VH and VL swaps against an Arm DNA-binding domain-containing protein

The target is an Arm DNA-binding domain-containing protein from Alteromonadales, and the sequence used may be one domain of it. All structures, contacts and binding outcomes here come from computational models, not from experiments. Residues are numbered sequentially along each chain.

Target sequence: MALKAAQIKGLTCPQGQKQKKEYDSNGLYLLIKNTGGQLWRFRYKYGGKHKEMALGKYPSVTLGVAREKAEAARSLLANGIDPMFKRKQQSINRLTRI

Starting Fv, VH then VL: VH: EVQLVESGGGLVKPGGSLKLSCAASGFTFNDYSMSWVRQSPEKRLEWVATITSLGASTYYPDSVKGRFTISRDNAKNTLYLQMSSLRSDDTAIYYCTRGLPLGFTPEYWGQGTILTVSS VL: DIVVTQSPKFMSTSAGDRVSITCKARQDIETDLNWYQQKPGQSPKLLIYRASKRHTGVPDRFTGSGSGTDFTLTISSVQSEDVADYFCQQFVSITRTFGAGTKLELK

In silico complex, binder last:
């Protein structure tokens, strides 16, 4: 079941666990750490391997922004492109502009 | 500068078909999602289609799903909207829009092309 | 679909006045709301993204605020070129929805 912003406000890591995953849809989830951190993650398959990429911290990255980032990643995957590789290529291109 | 120029609008009878085009320039077309947004005669804005930067995924609201097809030709920097089974309530100005970097939110809008569906 | 409701529908004001336009979402959308400006005879332009971030070239007199369900676009000193329709738009879901608009006129 997809997350709603109101639900995120009430999500906590259960006592005795280091973290808990709260799923939105299609590989997107919010990782809730026992330390209070909340991190957006996108889990996907590429080249027969399960992979994950970080999409940023909640609440700086809101539910709508996380969904857009995940959809952009899914689009790359559908074209056979590893979204982690595309992110690294974009970062390298910025560093070499100077 | 970013430019989006729509064309192909016109007068069509109910049940008819029409294909809109949008010529894009001033940016790397392959890096951006593109969308069509329409504005009714009453000035209501409605999103009608989105296509991802490389064309792998398309999205539609229920109002047009099955009747409209968004596509793109990245070699020609052109966005398309194929419309069929047109109804009078499809009458609108159709805007070509470019999404924000790494998102689908319309950032830049063309001037629009007018579709009129009437008997 | 996530409904967003704008008020007022129409606003008539004097140059130099401070005006506010509101947008209310039926559910919590955090800051996943944009504002668009459409001047007479023109296409819409992105004005504010993510509730409060001015798009490139937008004058400082335009301020977006709010989070959750209640959002406000404020124009601190209205100028003649600000005569336009203003639309809010949520993007928390792929099914983007727009408010019905607010028409701002000068007396």
């Amino acid at each position: 079941m997809a997350l709603k912003a109101a639900q995120i406000k009430g999500l906590t890591c259960p006592q005795g666990q280091k973290q808990k995953k709260e799923y939105d849809s299609n590989g997107l989830y919010l990782l809730i750490k026992n330390t209070g951190g909340q991190l957006w993650r996108f889990r996907y398959k590429y080249g027969g391997k399960h992979k994950e990429m970080a999409l940023g911290k909640y609440p700086s990255v809101t539910l709508g922004v996380a969904r857009e980032k995940a959809e952009a990643a899914r689009s790359l995957l559908a074209n056979g492109i590893d979204p982690m590789f595309k992110r690294k290529q974009q970062s390298i291109n910025r560093l070499t502009r100077i | 500068e970013v430019q989006l120029v729509e064309s192909g609008g016109g007068l069509v009878k109910p049940g008819g078909s029409l294909k809109l085009s949008c010529a894009a320039s001033g940016f790397t077309f392959n890096d951006y999602s593109m969308s069509w947004v329409r504005q009714s005669p009453e000035k209501r804005l409605e999103w009608v289609a989105t296509i991802t930067s490389l064309g792998a995924s398309t999205y539609y609201p229920d109002s047009v799903k099955g009747r409209f097809t968004i596509s793109r030709d990245n070699a020609k920097n052109t966005l398309y909207l194929q419309m069929s089974s047109l109804r009078s309530d499809d009458t609108a100005i159709y805007y070509c829009t470019r999404g924000l970097p790494l998102g689908f939110t319309p950032e830049y809008w063309g001037q629009g092309t007018i579709l009129t569906v009437s008997s | 679909d996530i409904v967003v409701t704008q008020s007022p529908k129409f606003m008539s004001t004097s140059a130099g006045d401070r005006v506010s336009i509101t947008c209310k979402a039926r559910q919590d959308i955090e800051t996943d709301l944009n504002w668009y400006q459409q001047k007479p005879g023109q296409s819409p332009k992105l004005l504010i993204y993510r509730a409060s971030k001015r798009h490139t070239g937008v004058p400082d007199r335009f301020t977006g605020s709010g989070s959750g369900t209640d959002f406000t676009l404020t124009i601190s000193s209205v100028q003649s070129e600000d005569v336009a329709d203003y639309f809010c738009q949520q993007f928390v879901s792929i099914t983007r929805t727009f408010g019905a608009g607010t028409k701002l006129e000068l007396k």

Round 1 joined VH S53G + L102W. S53, in CDR-H2, grazed the target's S75, and L102, in CDR-H3, grazed its E68. Predicted affinity was about unchanged, so the parent stayed. G53 had no steady contact and W102 only skimmed target E68 and K69. The large ring probably added little because it found no firm partner.

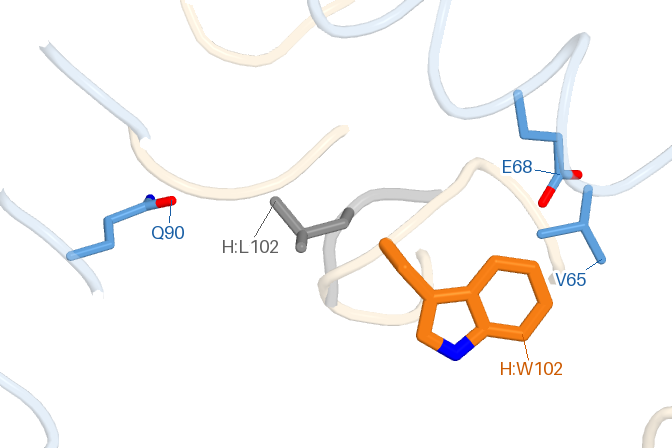
VH L102W near target V65, E68 and Q90, with the old side chain in gray, the new one in orange and target residues in blue. Dashes in these pictures mark polar contacts in a single prediction; some don't hold up in repeat predictions, and the text doesn't count them.

Round 2 paired VH A56T with VL F91A. A56 (CDR-H2) rested against target A78, while F91 (CDR-L3) sat against G64, V65 and E68. The double swap ranked far lower in the predictions and was dropped. Neither new residue could be placed with confidence. Losing the aromatic ring at 91 may have cost nonpolar contact, but the pair doesn't show which swap did the harm.

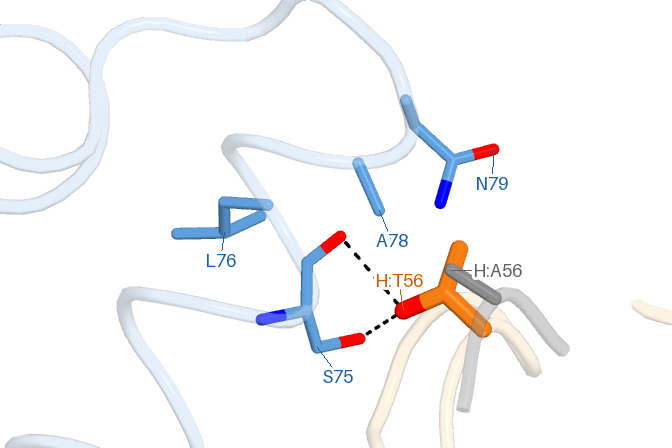
VH A56T near target S75, L76, A78 and N79.

Round 3 tried VL D28L alone. In CDR-L1, D28 touched target A5 and formed a salt bridge with K9. The variant was predicted to bind about as well as the parent, which was kept. L28 lost the salt bridge but lay against both A5 and A6, so nonpolar contact may have made up for the missing charge pair.

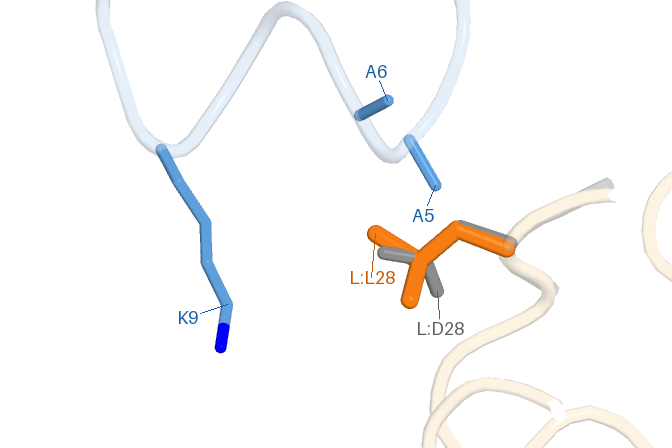
VL D28L near target A5, A6 and K9.

Round 4 was VH G55P, in CDR-H2, where G55 made no steady contact with the target. Predicted affinity decreased, and the parent stood. P55 had no reliable modelled position. Proline is much more rigid than glycine, so the loop may have lost a shape it needed.

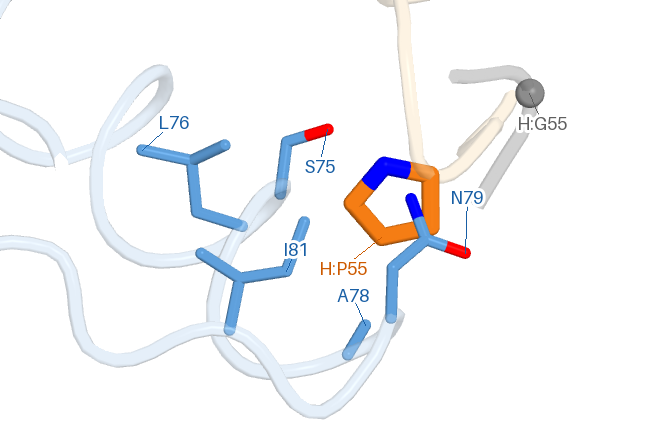
VH G55P, the variant laid onto the earlier design's pose, near target S75, L76, A78, N79 and I81.

Round 5 combined VH T52D + VL D32L. T52 (CDR-H2) touched and hydrogen-bonded to target S75. D32 (CDR-L1) hydrogen-bonded to T62 and to the backbone of G64, which it also packed against. The variant ranked far lower by prediction and was not kept. Neither new side chain was confidently placed. Leucine can't form the hydrogen bonds D32 made, a likely part of the loss, though T52D may have contributed.

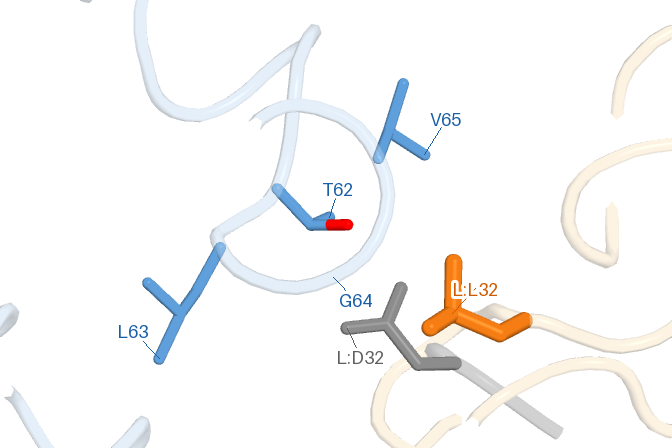
VL D32L near target T62, L63, G64 and V65.

Round 6 shortened an acid in CDR-L1 with VL E30D. E30 touched target A5, Y58 and T62, and hydrogen-bonded to Y58 and to the backbone of L63. This variant was predicted to bind better, and it became the parent. D30 kept the hydrogen bond to Y58 and the contact with T62 but lost the rest. The negative charge was preserved, yet fewer contacts don't explain a gain.

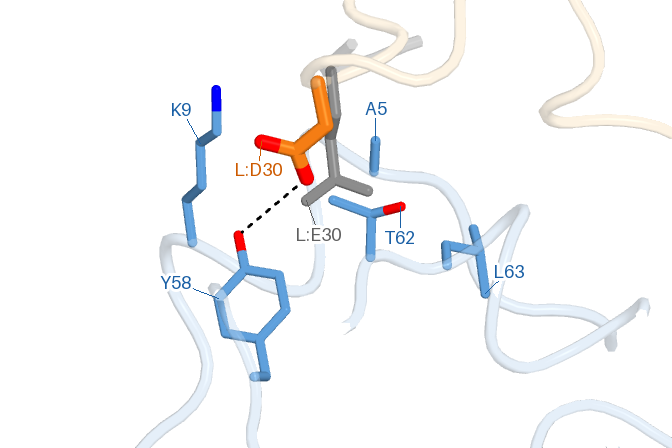
VL E30D near target A5, K9, Y58, T62 and L63.

Round 7 was VH L100I, in CDR-H3, where L100 leaned on target I98. The predicted ranking hardly moved, and the parent remained. I100 gave up that contact for a faint one with E68. The two side chains are similar in size and greasiness, which fits a neutral result.

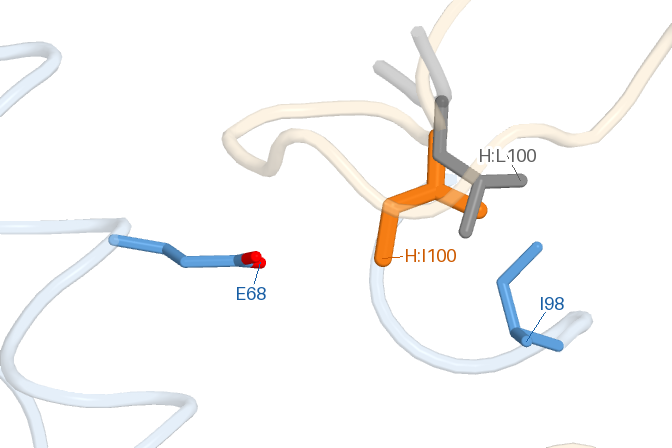
VH L100I near target E68 and I98.

Round 8 changed VH E107D, also in CDR-H3. E107 had no steady contact with the target. Predicted affinity was again level with the parent, which stayed in place. D107 made no steady contact either, and the charge was the same, so little change would be expected.

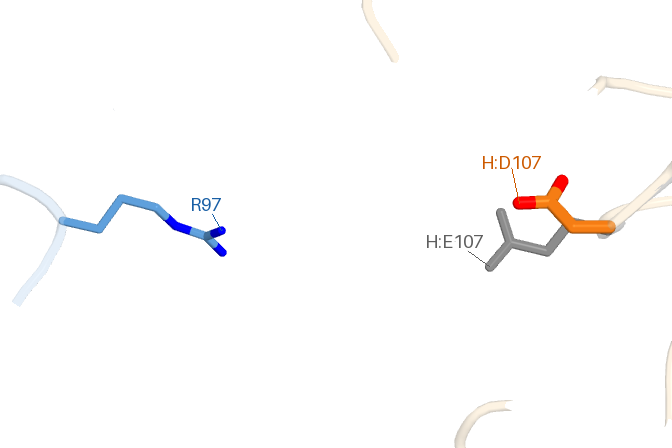
VH E107D near target R97.

Round 9 put VH S53R together with VL D30W. S53 brushed target S75, and D30 held its hydrogen bond to Y58 and its contact with T62. The pair was predicted to bind far worse, leaving the parent as it was. Neither new residue had a dependable position. Tryptophan is far bulkier than aspartate and has no negative charge, so it may suit this spot poorly, but S53R could share the blame.

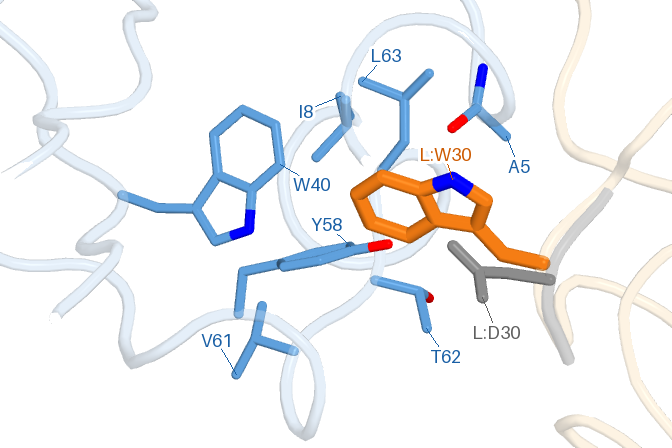
VL D30W, the variant laid onto the earlier design's pose, near target A5, I8, W40, Y58, V61, T62 and L63.

Round 10 joined VH L54I + L102G. L54 (CDR-H2) rested on target N79, and L102 lightly touched E68 and Q90. The combination ranked higher in the predictions, and both swaps were carried forward. I54 now met L76 as well as N79, G102 only grazed K69, and the unchanged VL I94 gained contact with E71. The added nonpolar contact at L76 may have helped, but neither swap can be credited alone.

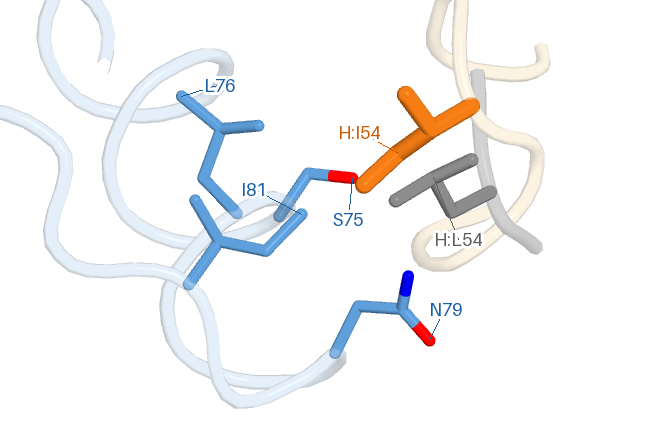
VH L54I near target S75, L76, N79 and I81.

Round 11 tested VH P101F with VL I94T. P101 (CDR-H3) had no steady target contact, whereas I94 (CDR-L3) packed against E68 and E71. Predicted affinity decreased sharply, and neither swap was kept. F101 still found no steady partner, and T94 lost both of I94's contacts. Threonine is smaller and more polar than isoleucine, which may account for some of the drop, though the pair leaves this open.

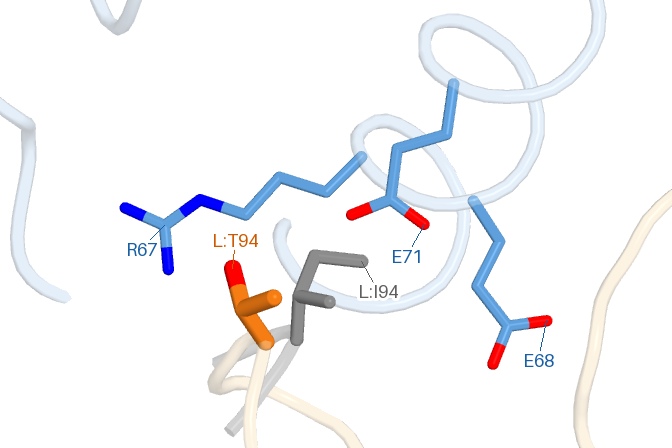
VL I94T near target R67, E68 and E71.

Round 12 was VH D31F alone, in CDR-H1, where D31 made no steady contact with the target. The variant was predicted to bind worse, so D31 stayed in the parent. F31 made no steady contact either. The contacts don't explain the loss; an exposed greasy ring without a partner is one possibility.

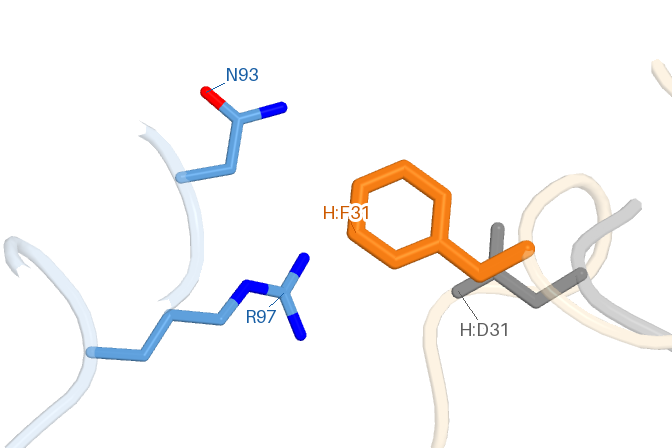
VH D31F near target N93 and R97.

Round 13 paired VH Y59H + VL D30W. Y59 (CDR-H2) packed against target E71 and hydrogen-bonded to it, and D30 hydrogen-bonded to Y58. The model ranked the pair far lower, and the parent was unchanged. Neither replacement settled into a trustworthy position. As before, a bulky, uncharged tryptophan may be a poor stand-in for the small acid, but the loss of Y59 could matter just as much.

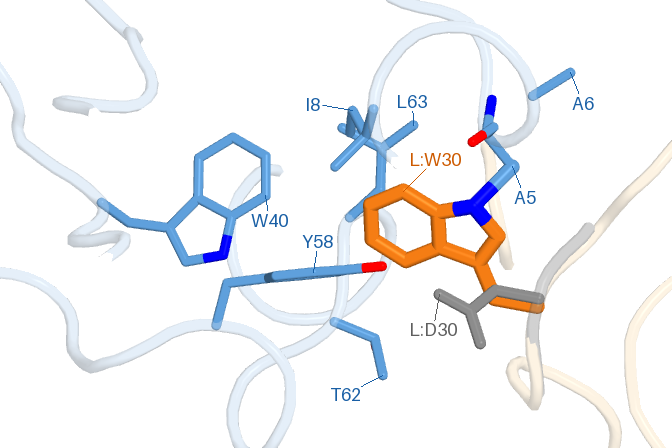
VL D30W near target A5, A6, I8, W40, Y58, T62 and L63.

Round 14 brought together VH D31F + P101F. Neither D31 nor P101 had a steady contact with the target. This double variant was predicted to bind better, and both swaps joined the parent. The modelled pose shifted: F31 now packed against N79 and I81, F101 grazed A72, N30 hydrogen-bonded to N79 through both backbone and side chain, and S53 met S75. T52 lost its contacts with S75, and I54 its contact with L76. Since D31F alone had ranked lower, the benefit appears to depend on the combination, perhaps because F31's ring now had a nonpolar partner in I81.

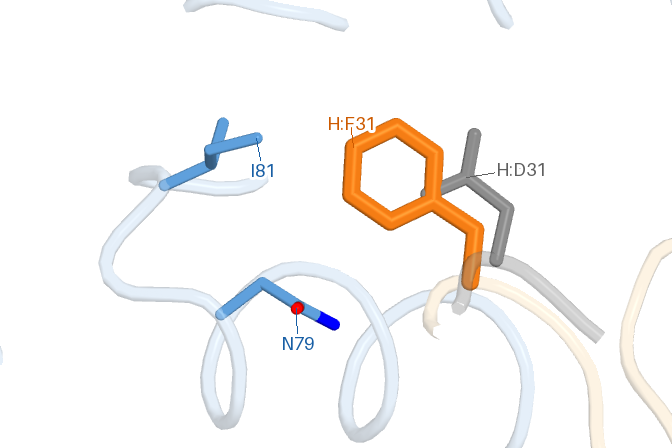
VH D31F, the old binder laid onto the new pose, near target N79 and I81.

Round 15 changed VH N30K + I54Y. N30 hydrogen-bonded to target N79 as described, and I54 now rested on A78. Predicted affinity decreased, and the parent held. K30 made no steady contact. Y54 reached L76 and N79, but the pose shifted again: T52 and Y59 regained hydrogen bonds to S75 and E71, A56 met S75, and F31 and S53 lost their contacts. The bulkier tyrosine may have disturbed F31's place, though N30K could also be responsible.

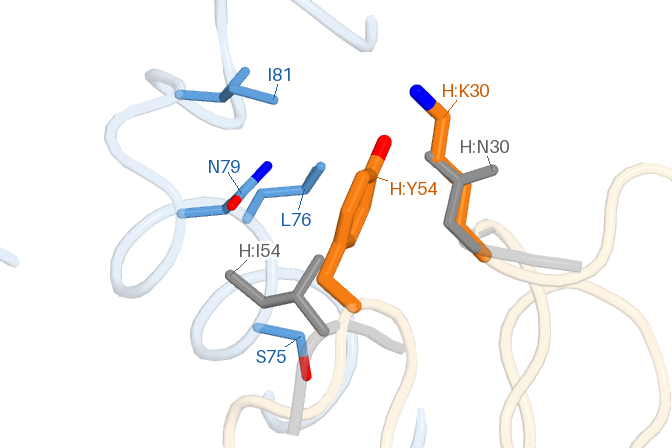
VH I54Y and N30K, the old binder laid onto the new pose, near target S75, L76, N79 and I81.

Round 16 altered neighbours in CDR-H3, VH F101L + G102L. F101 skimmed target A72, and G102 lightly touched E71, A72 and S75. The result was predicted to be on a par with the parent, which was retained. L101 still only skimmed A72, while L102 packed against A72 and L76. That extra nonpolar contact brought no clear predicted gain, and the contacts don't say why.

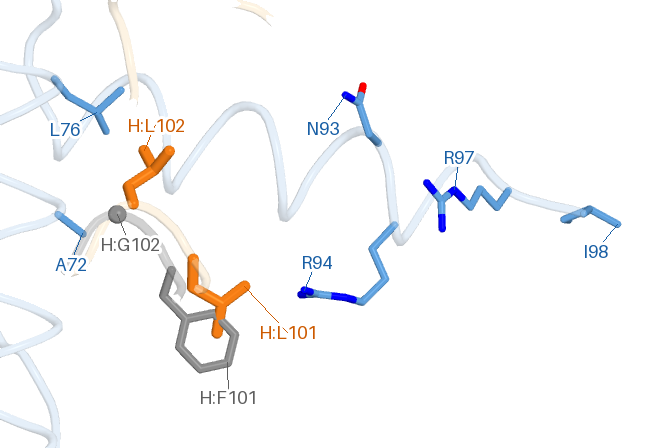
VH G102L and F101L near target A72, L76, N93, R94, R97 and I98.

Round 17 combined VH G103R + VL R50Y. G103 (CDR-H3) lightly touched target E68 and E71. R50 (CDR-L2) hydrogen-bonded to the backbone of S60 and packed on V65. The pair ranked far lower by prediction and was rejected. Neither new residue was placed with confidence. Arginine's charge would suit the nearby acids, but its bulk may not fit where glycine sat; losing R50 is an equally possible cause.

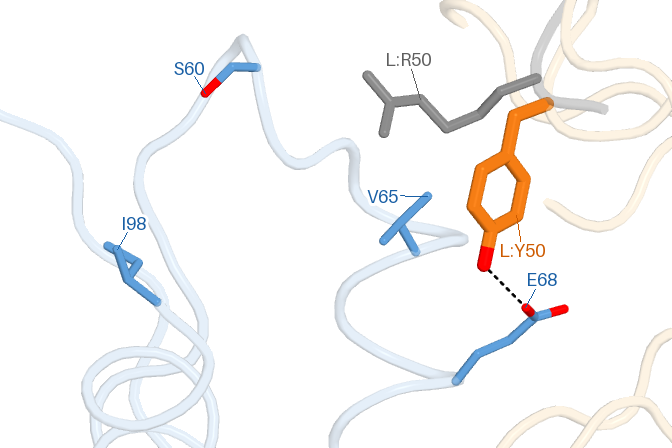
VL R50Y near target S60, V65, E68 and I98.

Round 18 tried VH F31L + I54Y. F31 packed against target N79 and I81, and I54 against A78. The variant was predicted to bind far worse, so the parent stayed. L31 only brushed K86, while Y54 took up contacts with N79 and I81. N30's hydrogen bonds to N79 and the T105 backbone's hydrogen bond to E68 were gone. Leucine lacks phenylalanine's flat ring and may hold this spot less well, but I54Y changed at the same time.

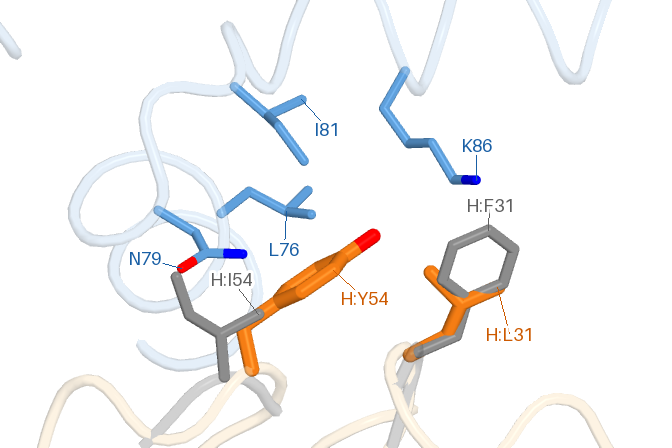
VH I54Y and F31L, the old binder laid onto the new pose, near target L76, N79, I81 and K86.

The best design is therefore the parent from round 14, carrying VL E30D and VH L54I, L102G, D31F and P101F. It ranked far higher than the start by prediction, with moderate confidence in its modelled interface.

Final Fv, VH then VL: VH: EVQLVESGGGLVKPGGSLKLSCAASGFTFNFYSMSWVRQSPEKRLEWVATITSIGASTYYPDSVKGRFTISRDNAKNTLYLQMSSLRSDDTAIYYCTRGLFGGFTPEYWGQGTILTVSS VL: DIVVTQSPKFMSTSAGDRVSITCKARQDIDTDLNWYQQKPGQSPKLLIYRASKRHTGVPDRFTGSGSGTDFTLTISSVQSEDVADYFCQQFVSITRTFGAGTKLELK

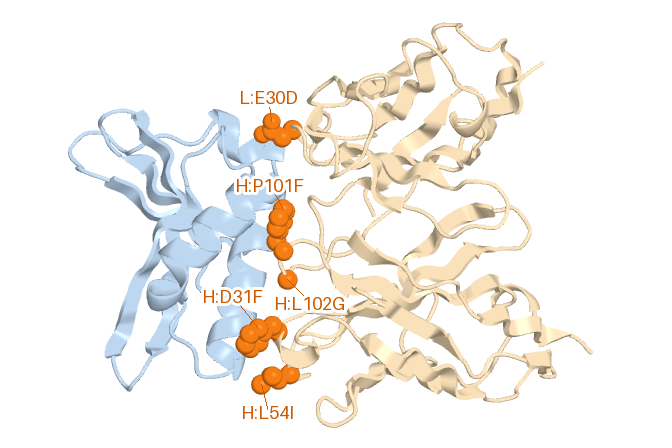
The whole final complex, with the target in pale blue, the binder in pale orange and the side chains that differ from the start as orange spheres.

The predictions favor a binder that covers two kinds of surface on this target. On the VL side, they favor a short acid at 30 facing Y58 and T62. D32, R50 and F91 make polar or nonpolar contacts around S60 to E68, and each was lost only in a pair that ranked far lower, so keeping them is prudent rather than proven necessary. R96, in a salt bridge with target E68, was never tested. D28's salt bridge with K9 looks replaceable by nonpolar contact.

On the VH side, the predictions favor an aromatic ring at 31 against N79 and I81, but only alongside a changed residue 101, where phenylalanine and leucine both appeared workable. N30 hydrogen-bonds to N79, and a medium-sized nonpolar residue suits 54; tyrosine there appeared only in lower-ranked pairs. F104 and T105 meet E71 and E68 but were never swapped. The things to avoid are proline at 55 and, with less certainty, tryptophan at VL 30 and threonine at VL 94.